Researcher: An arginine sits among the hydrophobic side chains of this helical site, on an Actinomycetes DNA-binding helix-turn-helix protein, possibly just one domain of it.

The target is: MSDTSEFEDRSSDWKTGTWPQKLWREAVGETIREARTERGDRLTDVAERAGVSTQYLSEIERGLKDPSSEVLHAVSGALDLTTREVTRRSSELIECATARLEVFLAA

The starting antibody Fv is: VH: QVQLVQSGAEVKKPGASVKVSCKASGYTLSLKAMHWVRQAPGQGLEWMGEINPYFDLTNYNEKFKSRVTMTRDTSTSTVYMELSSLRSEDTAVYYCARSRVDYSLGLWGQGTTVTVSS VL: DIQMTQSPSSLSASVGDRVTITCRASQGISNKLAWYQQKPGKAPKLLIYSASSLHTGVPSRFSGSGSGTDFTFTISSLQPEDIATYYCQQWSGLPVTFGQGTKLEIK

Modelled complex:
Amino acid sequence: MSDTSEFEDRSSDWKTGTWPQKLWREAVGETIREARTERGDRLTDVAERAGVSTQYLSEIERGLKDPSSEVLHAVSGALDLTTREVTRRSSELIECATARLEVFLAA
Amino acid sequence: QVQLVQSGAEVKKPGASVKVSCKASGYTLSLKAMHWVRQAPGQGLEWMGEINPYFDLTNYNEKFKSRVTMTRDTSTSTVYMELSSLRSEDTAVYYCARSRVDYSLGLWGQGTTVTVSS
Amino acid sequence: DIQMTQSPSSLSASVGDRVTITCRASQGISNKLAWYQQKPGKAPKLLIYSASSLHTGVPSRFSGSGSGTDFTFTISSLQPEDIATYYCQQWSGLPVTFGQGTKLEIK
């Protein structure tokens, strides 16, 4: 299944000012990946500390899976972060990504 | 470790177009903007514009706005910069760079040399 | 456009010297300023973000200070590997602009 309707739906979300659940999991995934790579940690080592499979952690980092609050807590802890800090960084990433959108719409 | 890998060097005639690619390794989508910065031989850095690949939202430096197009392919985590109506003064190294959340440019591609000569 | 005036345009110093480079914005940019190092034939590398914050992996001999319109970049003890051109950059307004660069050579 490869059509422009999903792409157009994502595009229309920013024009209407609504944020789909996809955006949140993508921001969380990017936040986790950045924290891991900044530490120089291997994916396998973080996954082991968090008690998840390497494949699942990879899918989380790519924004393909929405982790439960328990998994998010475990992954955050494996990176020496609180869930609060992961959430804060994810919100900051979304805020930064949408700043140009707000300027565009205000014009 | 994330890297930005750019397409190879190009030699073009005046009046032609060039399309440079910039691929992010490691994942298919980033919420951070990708910027294009060029540097003519012996000169400083010149910002050409930015694209947010998630929203497909572009901002171009007015100097280039009539000739530059930035696009993305989210399935391959690749952005493109196309510069048309090339002139000899467009000879430069073209860099892609991804912003941090504070819009400083924390990650840079290796650069793509574009030479425009008759 | 916000003009970034960088000085000096070039300098020559000895290993161990304290090196100072300044950057002045044509209007207030708060702390929205970064410093970059570019070695010959290489892409620029971020050193300092938000005027004074050291980017990950950057040696502590590099520092930045300032706010508003006047900014300073300092190398506390110059090393041979610091031969490069240094640029400041603002993101307070569009277009993003860079200083003209400061070429640093070792005597």

Modeller: All structures and binding outcomes here are computed predictions, not measurements. Numbering is sequential along each chain. HC and LC mark the antibody's heavy and light chains, and unmarked residues are the target's.

Researcher: Take HC leucine 31 to tyrosine, lysine 32 to arginine and tyrosine 54 to glutamate. HC Leu31 rests against Leu23, Ala27, Leu93 and Ala97, HC Lys32 pairs with Glu34, and HC Tyr54 touches Leu23 and Glu26.

Modeller: This mutant is predicted to bind far worse, with no reliable placement. Tyrosine may crowd the leucine's spot, and glutamate may repel Glu26, but the swaps cannot be separated.

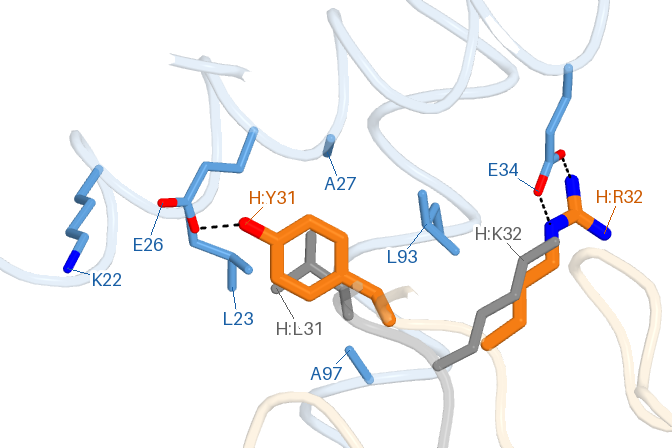
HC leucine 31 to tyrosine and lysine 32 to arginine near Leu23, Ala27 and Glu34, with old side chains gray, new ones orange and target residues blue. Each close-up shows one of several predicted models, with close polar atoms joined by dashes; the description keeps to bonds found in a majority of the models.

Researcher: What about HC lysine 32 to arginine with phenylalanine 55 to histidine? HC Phe55 lies against Trp14, Trp19, Ala97, Thr98 and Leu101.

Modeller: That ranks worse. HC Arg32 keeps the Glu34 salt bridge, but HC His55 only grazes Arg10 and Ala97. Lost hydrophobic packing is the likely cost.

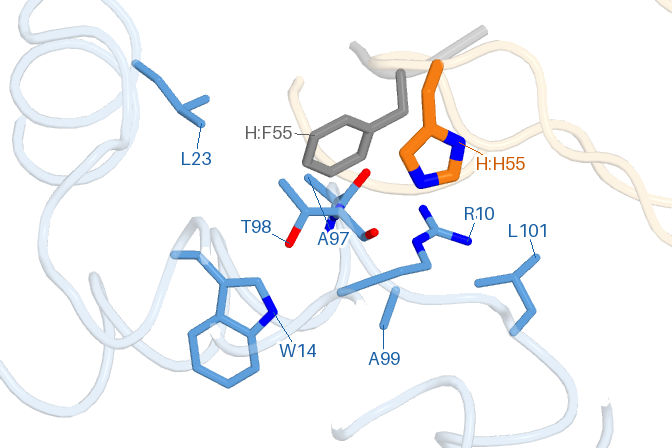
HC phenylalanine 55 to histidine near Trp14, Ala97 and Leu101.

Researcher: And HC leucine 57 to phenylalanine? The leucine touches Leu101 and Phe104.

Modeller: It is predicted to be advantageous and becomes the best design so far. The ring keeps those neighbours and adds Arg100, probably covering this largely nonpolar surface more fully.

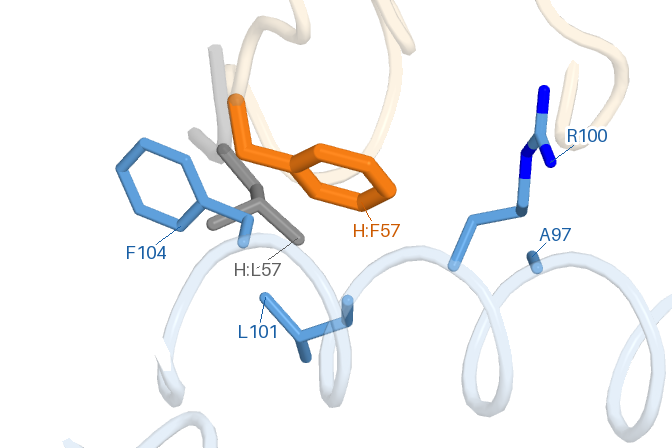
HC leucine 57 to phenylalanine beside Arg100, Leu101 and Phe104.

Researcher: HC Tyr27 leans on Arg33. What does tyrosine 27 to phenylalanine do?

Modeller: It is predicted to be tolerated, ranking about level, and is not carried forward. The ring only brushes Arg33, suggesting that contact contributes little.

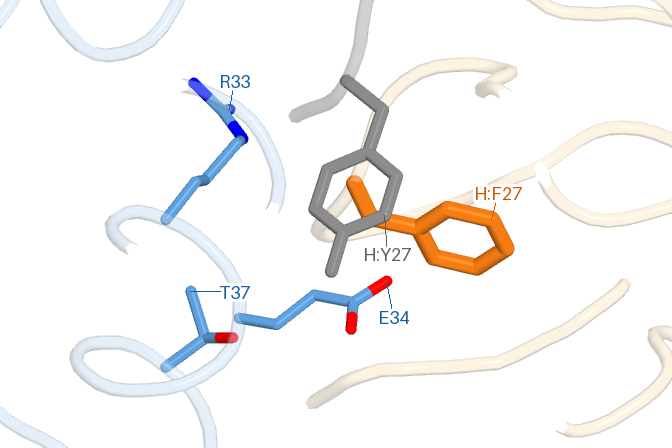
HC tyrosine 27 to phenylalanine near Arg33 and Thr37.

Researcher: Consider HC glutamate 50 to glutamine, phenylalanine 55 to serine and asparagine 59 to valine. HC Glu50 pairs with Arg100, HC Phe55 now contacts Leu23, Ala97 and Thr98, and HC Asn59 skims Arg100, Val103 and Phe104.

Modeller: These are expected to reduce affinity. The antibody shifts, HC Gln50 and HC Val59 meet Leu101, and HC Ser55 hardly reaches Ala97. Losing both the salt bridge and the ring plausibly explains it.

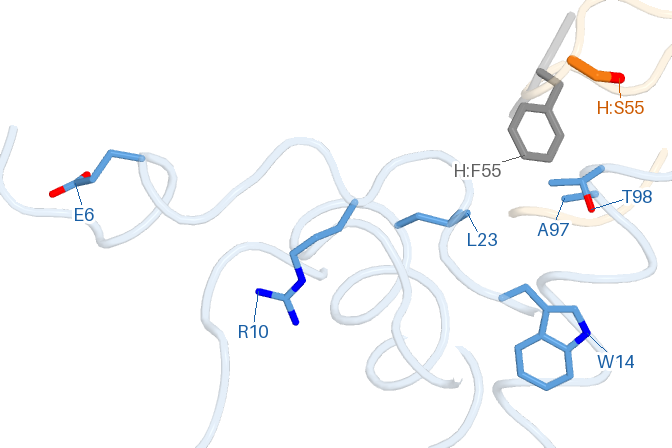
HC phenylalanine 55 to serine near Leu23, Ala97 and Thr98.

Researcher: How about HC serine 30 to glycine, HC lysine 32 to arginine and LC tryptophan 91 to tyrosine? The serine hydrogen-bonds to Glu30, the lysine contacts Glu34 and Leu93, and the tryptophan has no consistent partner.

Modeller: The mutant is predicted to bind better, so all three stay. HC Arg32 forms a salt bridge with Glu30 while lying against Glu34. HC Gly30 just brushes Glu30, as LC Tyr91 does Arg100. Glycine may leave room for the new charge pair, though no swap is isolated.

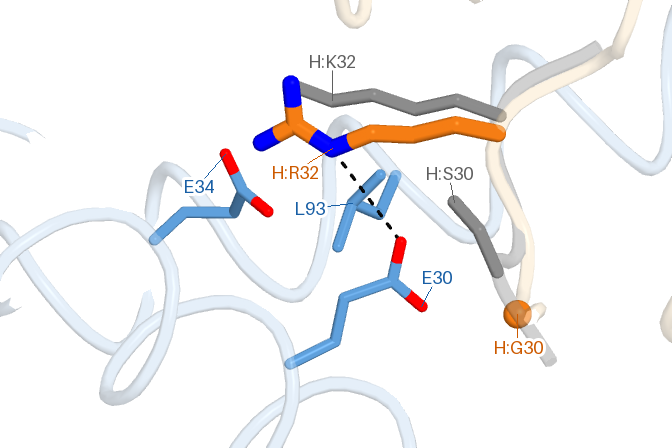
HC lysine 32 to arginine and serine 30 to glycine beside Glu30 and Glu34.

Researcher: Then HC glutamate 50 to leucine, HC threonine 58 to proline and LC leucine 94 to phenylalanine? The glutamate and leucine both contact Arg100, and the threonine grazes Phe104.

Modeller: Together they are predicted to be severely damaging. LC Phe94 still touches Arg100, but HC Leu50 and HC Pro58 have no stable contact. Arg100 loses its salt bridge and its contacts with HC Asn59 and HC Tyr103, a likely cause.

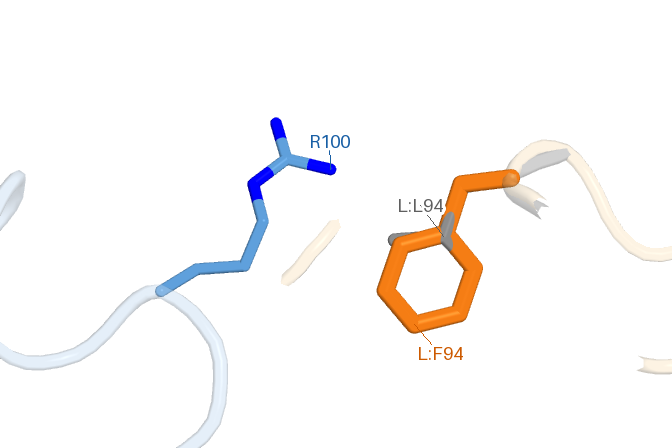
LC leucine 94 to phenylalanine beside Arg100, with the earlier binder superimposed on the mutant's pose.

Researcher: What of HC glycine 26 to glutamine and tyrosine 27 to glutamine? The glycine skims Arg33, and the tyrosine rests on it.

Modeller: Predicted binding is essentially unchanged, so neither is kept. HC Gln27 still meets Arg33, while HC Gln26 finds no lasting partner. HC Arg100 replaces HC Arg98 in pairing with Glu34, perhaps an even trade.

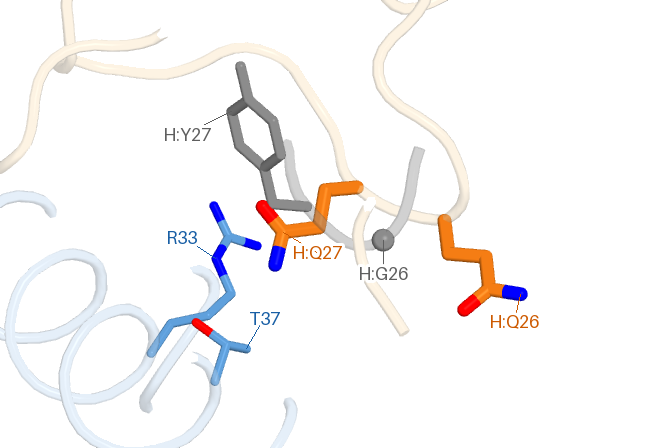
HC tyrosine 27 and glycine 26 to glutamine near Arg33 and Thr37.

Researcher: HC Gly30 has only light contact with Glu30. What about glycine 30 to arginine?

Modeller: That mutant is much less likely to bind, by the model. The arginine merely brushes Glu26, Glu30 and Arg62, and HC Arg98 loses its salt bridge with Glu34. A long side chain here may disturb neighbouring contacts.

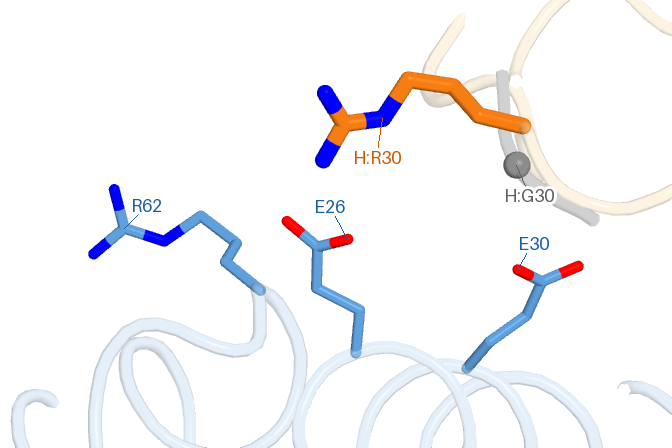
HC glycine 30 to arginine near Glu26, Glu30 and Arg62.

Researcher: Take HC arginine 32 to lysine with phenylalanine 57 to tryptophan. The arginine contacts Glu30 and Glu34, and the ring covers Arg100, Leu101 and Phe104.

Modeller: It ranks far worse. The antibody docks differently, with HC Lys32 at Glu8 and Glu95, and HC Trp57 at Arg84 and Thr87. Tryptophan may be too bulky for the original spot, but either swap could contribute.

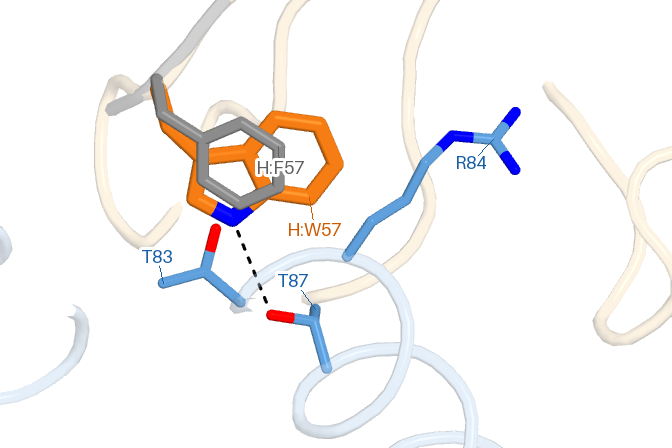
HC phenylalanine 57 to tryptophan near Arg84 and Thr87, with the earlier binder superimposed on the mutant's pose.

Researcher: And HC tyrosine 27 to aspartate, glycine 30 to arginine and glutamate 50 to tyrosine? The originals meet Arg33, Glu30 and Arg100, respectively.

Modeller: They are expected to reduce affinity sharply. In a shifted pose, HC Asp27 pairs with Arg33 and HC Arg30 with Glu30. Those gains apparently cannot offset the broken salt bridges from HC Glu50 to Arg100 and from HC Arg98 to Glu34.

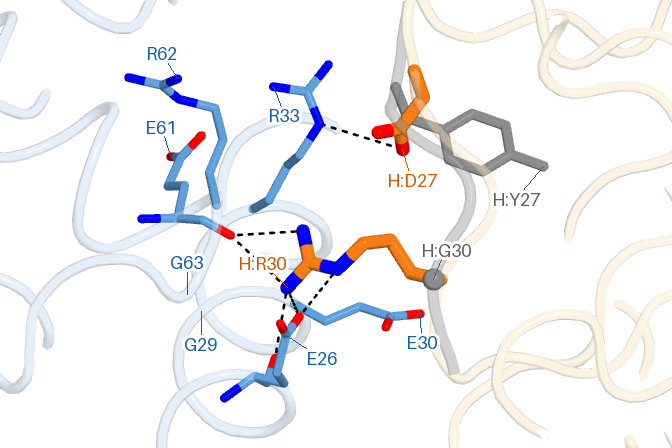
HC glycine 30 to arginine and tyrosine 27 to aspartate near Glu30, Arg33 and Arg62.

Researcher: What about HC valine 101 to asparagine with LC leucine 94 to glycine? The valine touches Glu92, Leu93 and Cys96, and the leucine touches Arg100.

Modeller: The pair is expected to enhance affinity and gives the best design so far. HC Asn101 still lies against Glu92 and Leu93 and hydrogen-bonds to the Arg89 backbone. LC Gly94 scarcely reaches Arg100, while HC Asn59 gains a bond to the Phe104 backbone. These bonds may anchor both ends of that helical stretch.

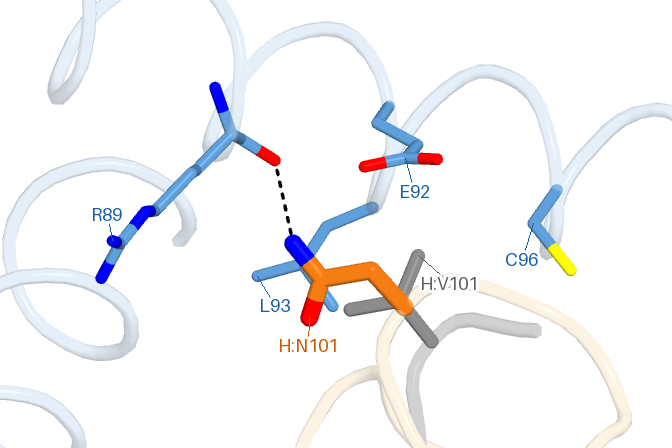
HC valine 101 to asparagine beside Arg89, Glu92 and Leu93.

Researcher: Suppose HC asparagine 59 goes to valine and asparagine 101 to glycine. The former bonds to the backbone of Arg100 and Phe104, the latter to that of Arg89.

Modeller: Predicted binding is far worse. Both replacements make only glancing contact, and neither has a side chain that can hydrogen-bond, which probably explains much of the loss.

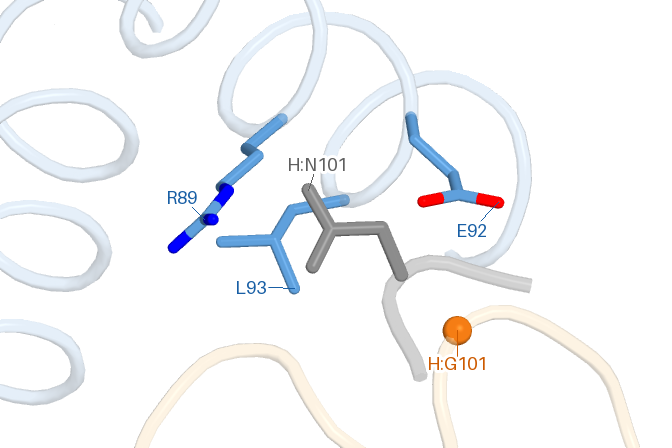
HC asparagine 101 to glycine near Arg89, Glu92 and Leu93.

Researcher: And HC asparagine 101 to valine alone, at that same Arg89 contact?

Modeller: It ranks worse. Valine keeps the packing on Glu92 and Leu93 but loses the Arg89 bond, and HC Asn59 loses its bond to Phe104. This isolates a benefit from asparagine, probably through its amide.

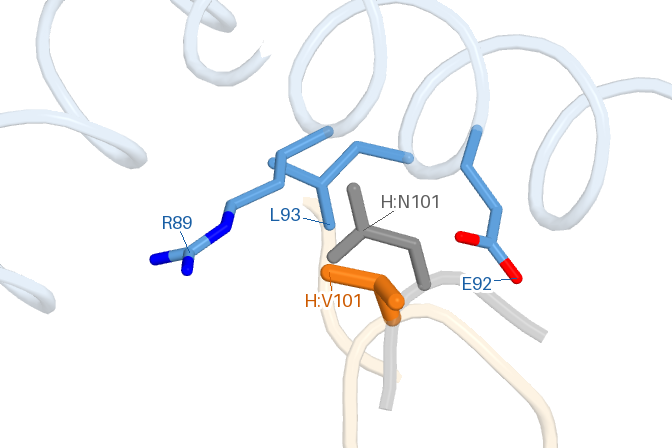
HC asparagine 101 to valine near Arg89, Glu92 and Leu93.

Researcher: How do HC phenylalanine 57 to arginine and LC glycine 94 to alanine fare? The ring covers Arg100, Leu101 and Phe104, and the glycine skims Arg100.

Modeller: They are predicted to be damaging. The pose shifts, HC Arg57 holds no contact, LC Ala94 grazes Phe104, and HC Glu50 loses its salt bridge. A positive charge probably suits neither Arg100 nor its nonpolar neighbours.

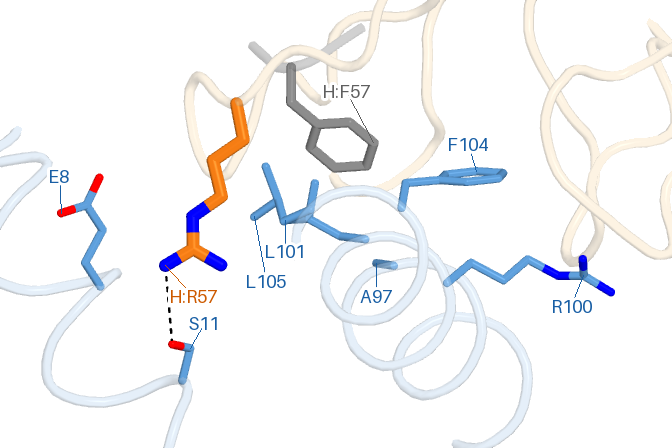
HC phenylalanine 57 to arginine near Arg100, Leu101 and Phe104.

Researcher: What about HC glycine 30 to serine, leucine 31 to glycine and asparagine 101 to valine? The glycine brushes Glu30, the leucine sits on Leu23 and Ala27, and the asparagine bonds to Arg89.

Modeller: By the model, this mutant is far less likely to bind, and it has no dependable pose. The serine and valine both occur in earlier designs that dock, so losing the leucine is the leading suspect.

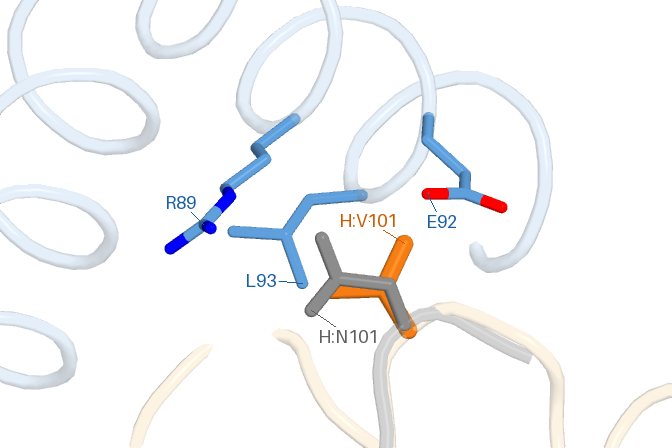
HC asparagine 101 to valine near Arg89, Glu92 and Leu93, with the mutant superimposed on the earlier pose.

Researcher: Which design is best overall?

Modeller: The one carrying HC Gly30, HC Arg32, HC Phe57, HC Asn101, LC Tyr91 and LC Gly94. It is predicted to bind far better than the start, with a confidently modelled interface.

Its sequence is: VH: QVQLVQSGAEVKKPGASVKVSCKASGYTLGLRAMHWVRQAPGQGLEWMGEINPYFDFTNYNEKFKSRVTMTRDTSTSTVYMELSSLRSEDTAVYYCARSRNDYSLGLWGQGTTVTVSS VL: DIQMTQSPSSLSASVGDRVTITCRASQGISNKLAWYQQKPGKAPKLLIYSASSLHTGVPSRFSGSGSGTDFTFTISSLQPEDIATYYCQQYSGGPVTFGQGTKLEIK

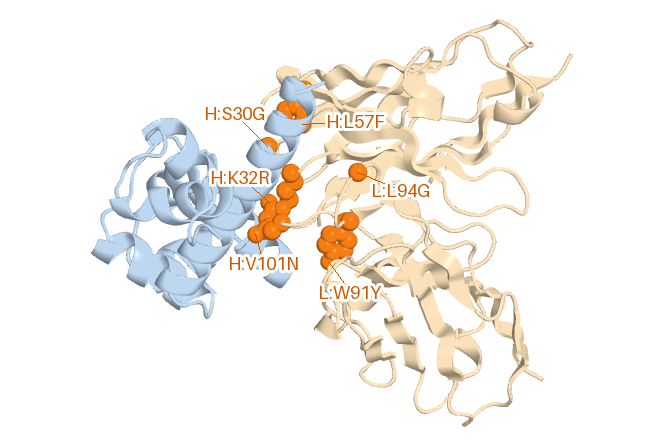
The final complex, with the target pale blue, the binder pale orange and side chains that differ from the start as orange spheres.

Researcher: What does this target want from a binder?

Modeller: The predictions favor a hydrophobic centre: HC Leu31 against Leu23 and Ala27, HC Phe55 against Leu23, Ala97 and Leu101, and HC Phe57 over Arg100, Leu101 and Phe104. Around it they favor matched charges, with HC Glu50 at Arg100, HC Arg32 at Glu30 and HC Arg98 at Glu34. Asparagines at HC 59 and 101 supply hydrogen bonds to the target's backbone, while HC 27 is more forgiving.

They disfavor arginine at HC 30. Judging from combined swaps, they also argue against replacing HC Leu31 or HC Glu50, polar residues at HC 55, and tryptophan or arginine at HC 57.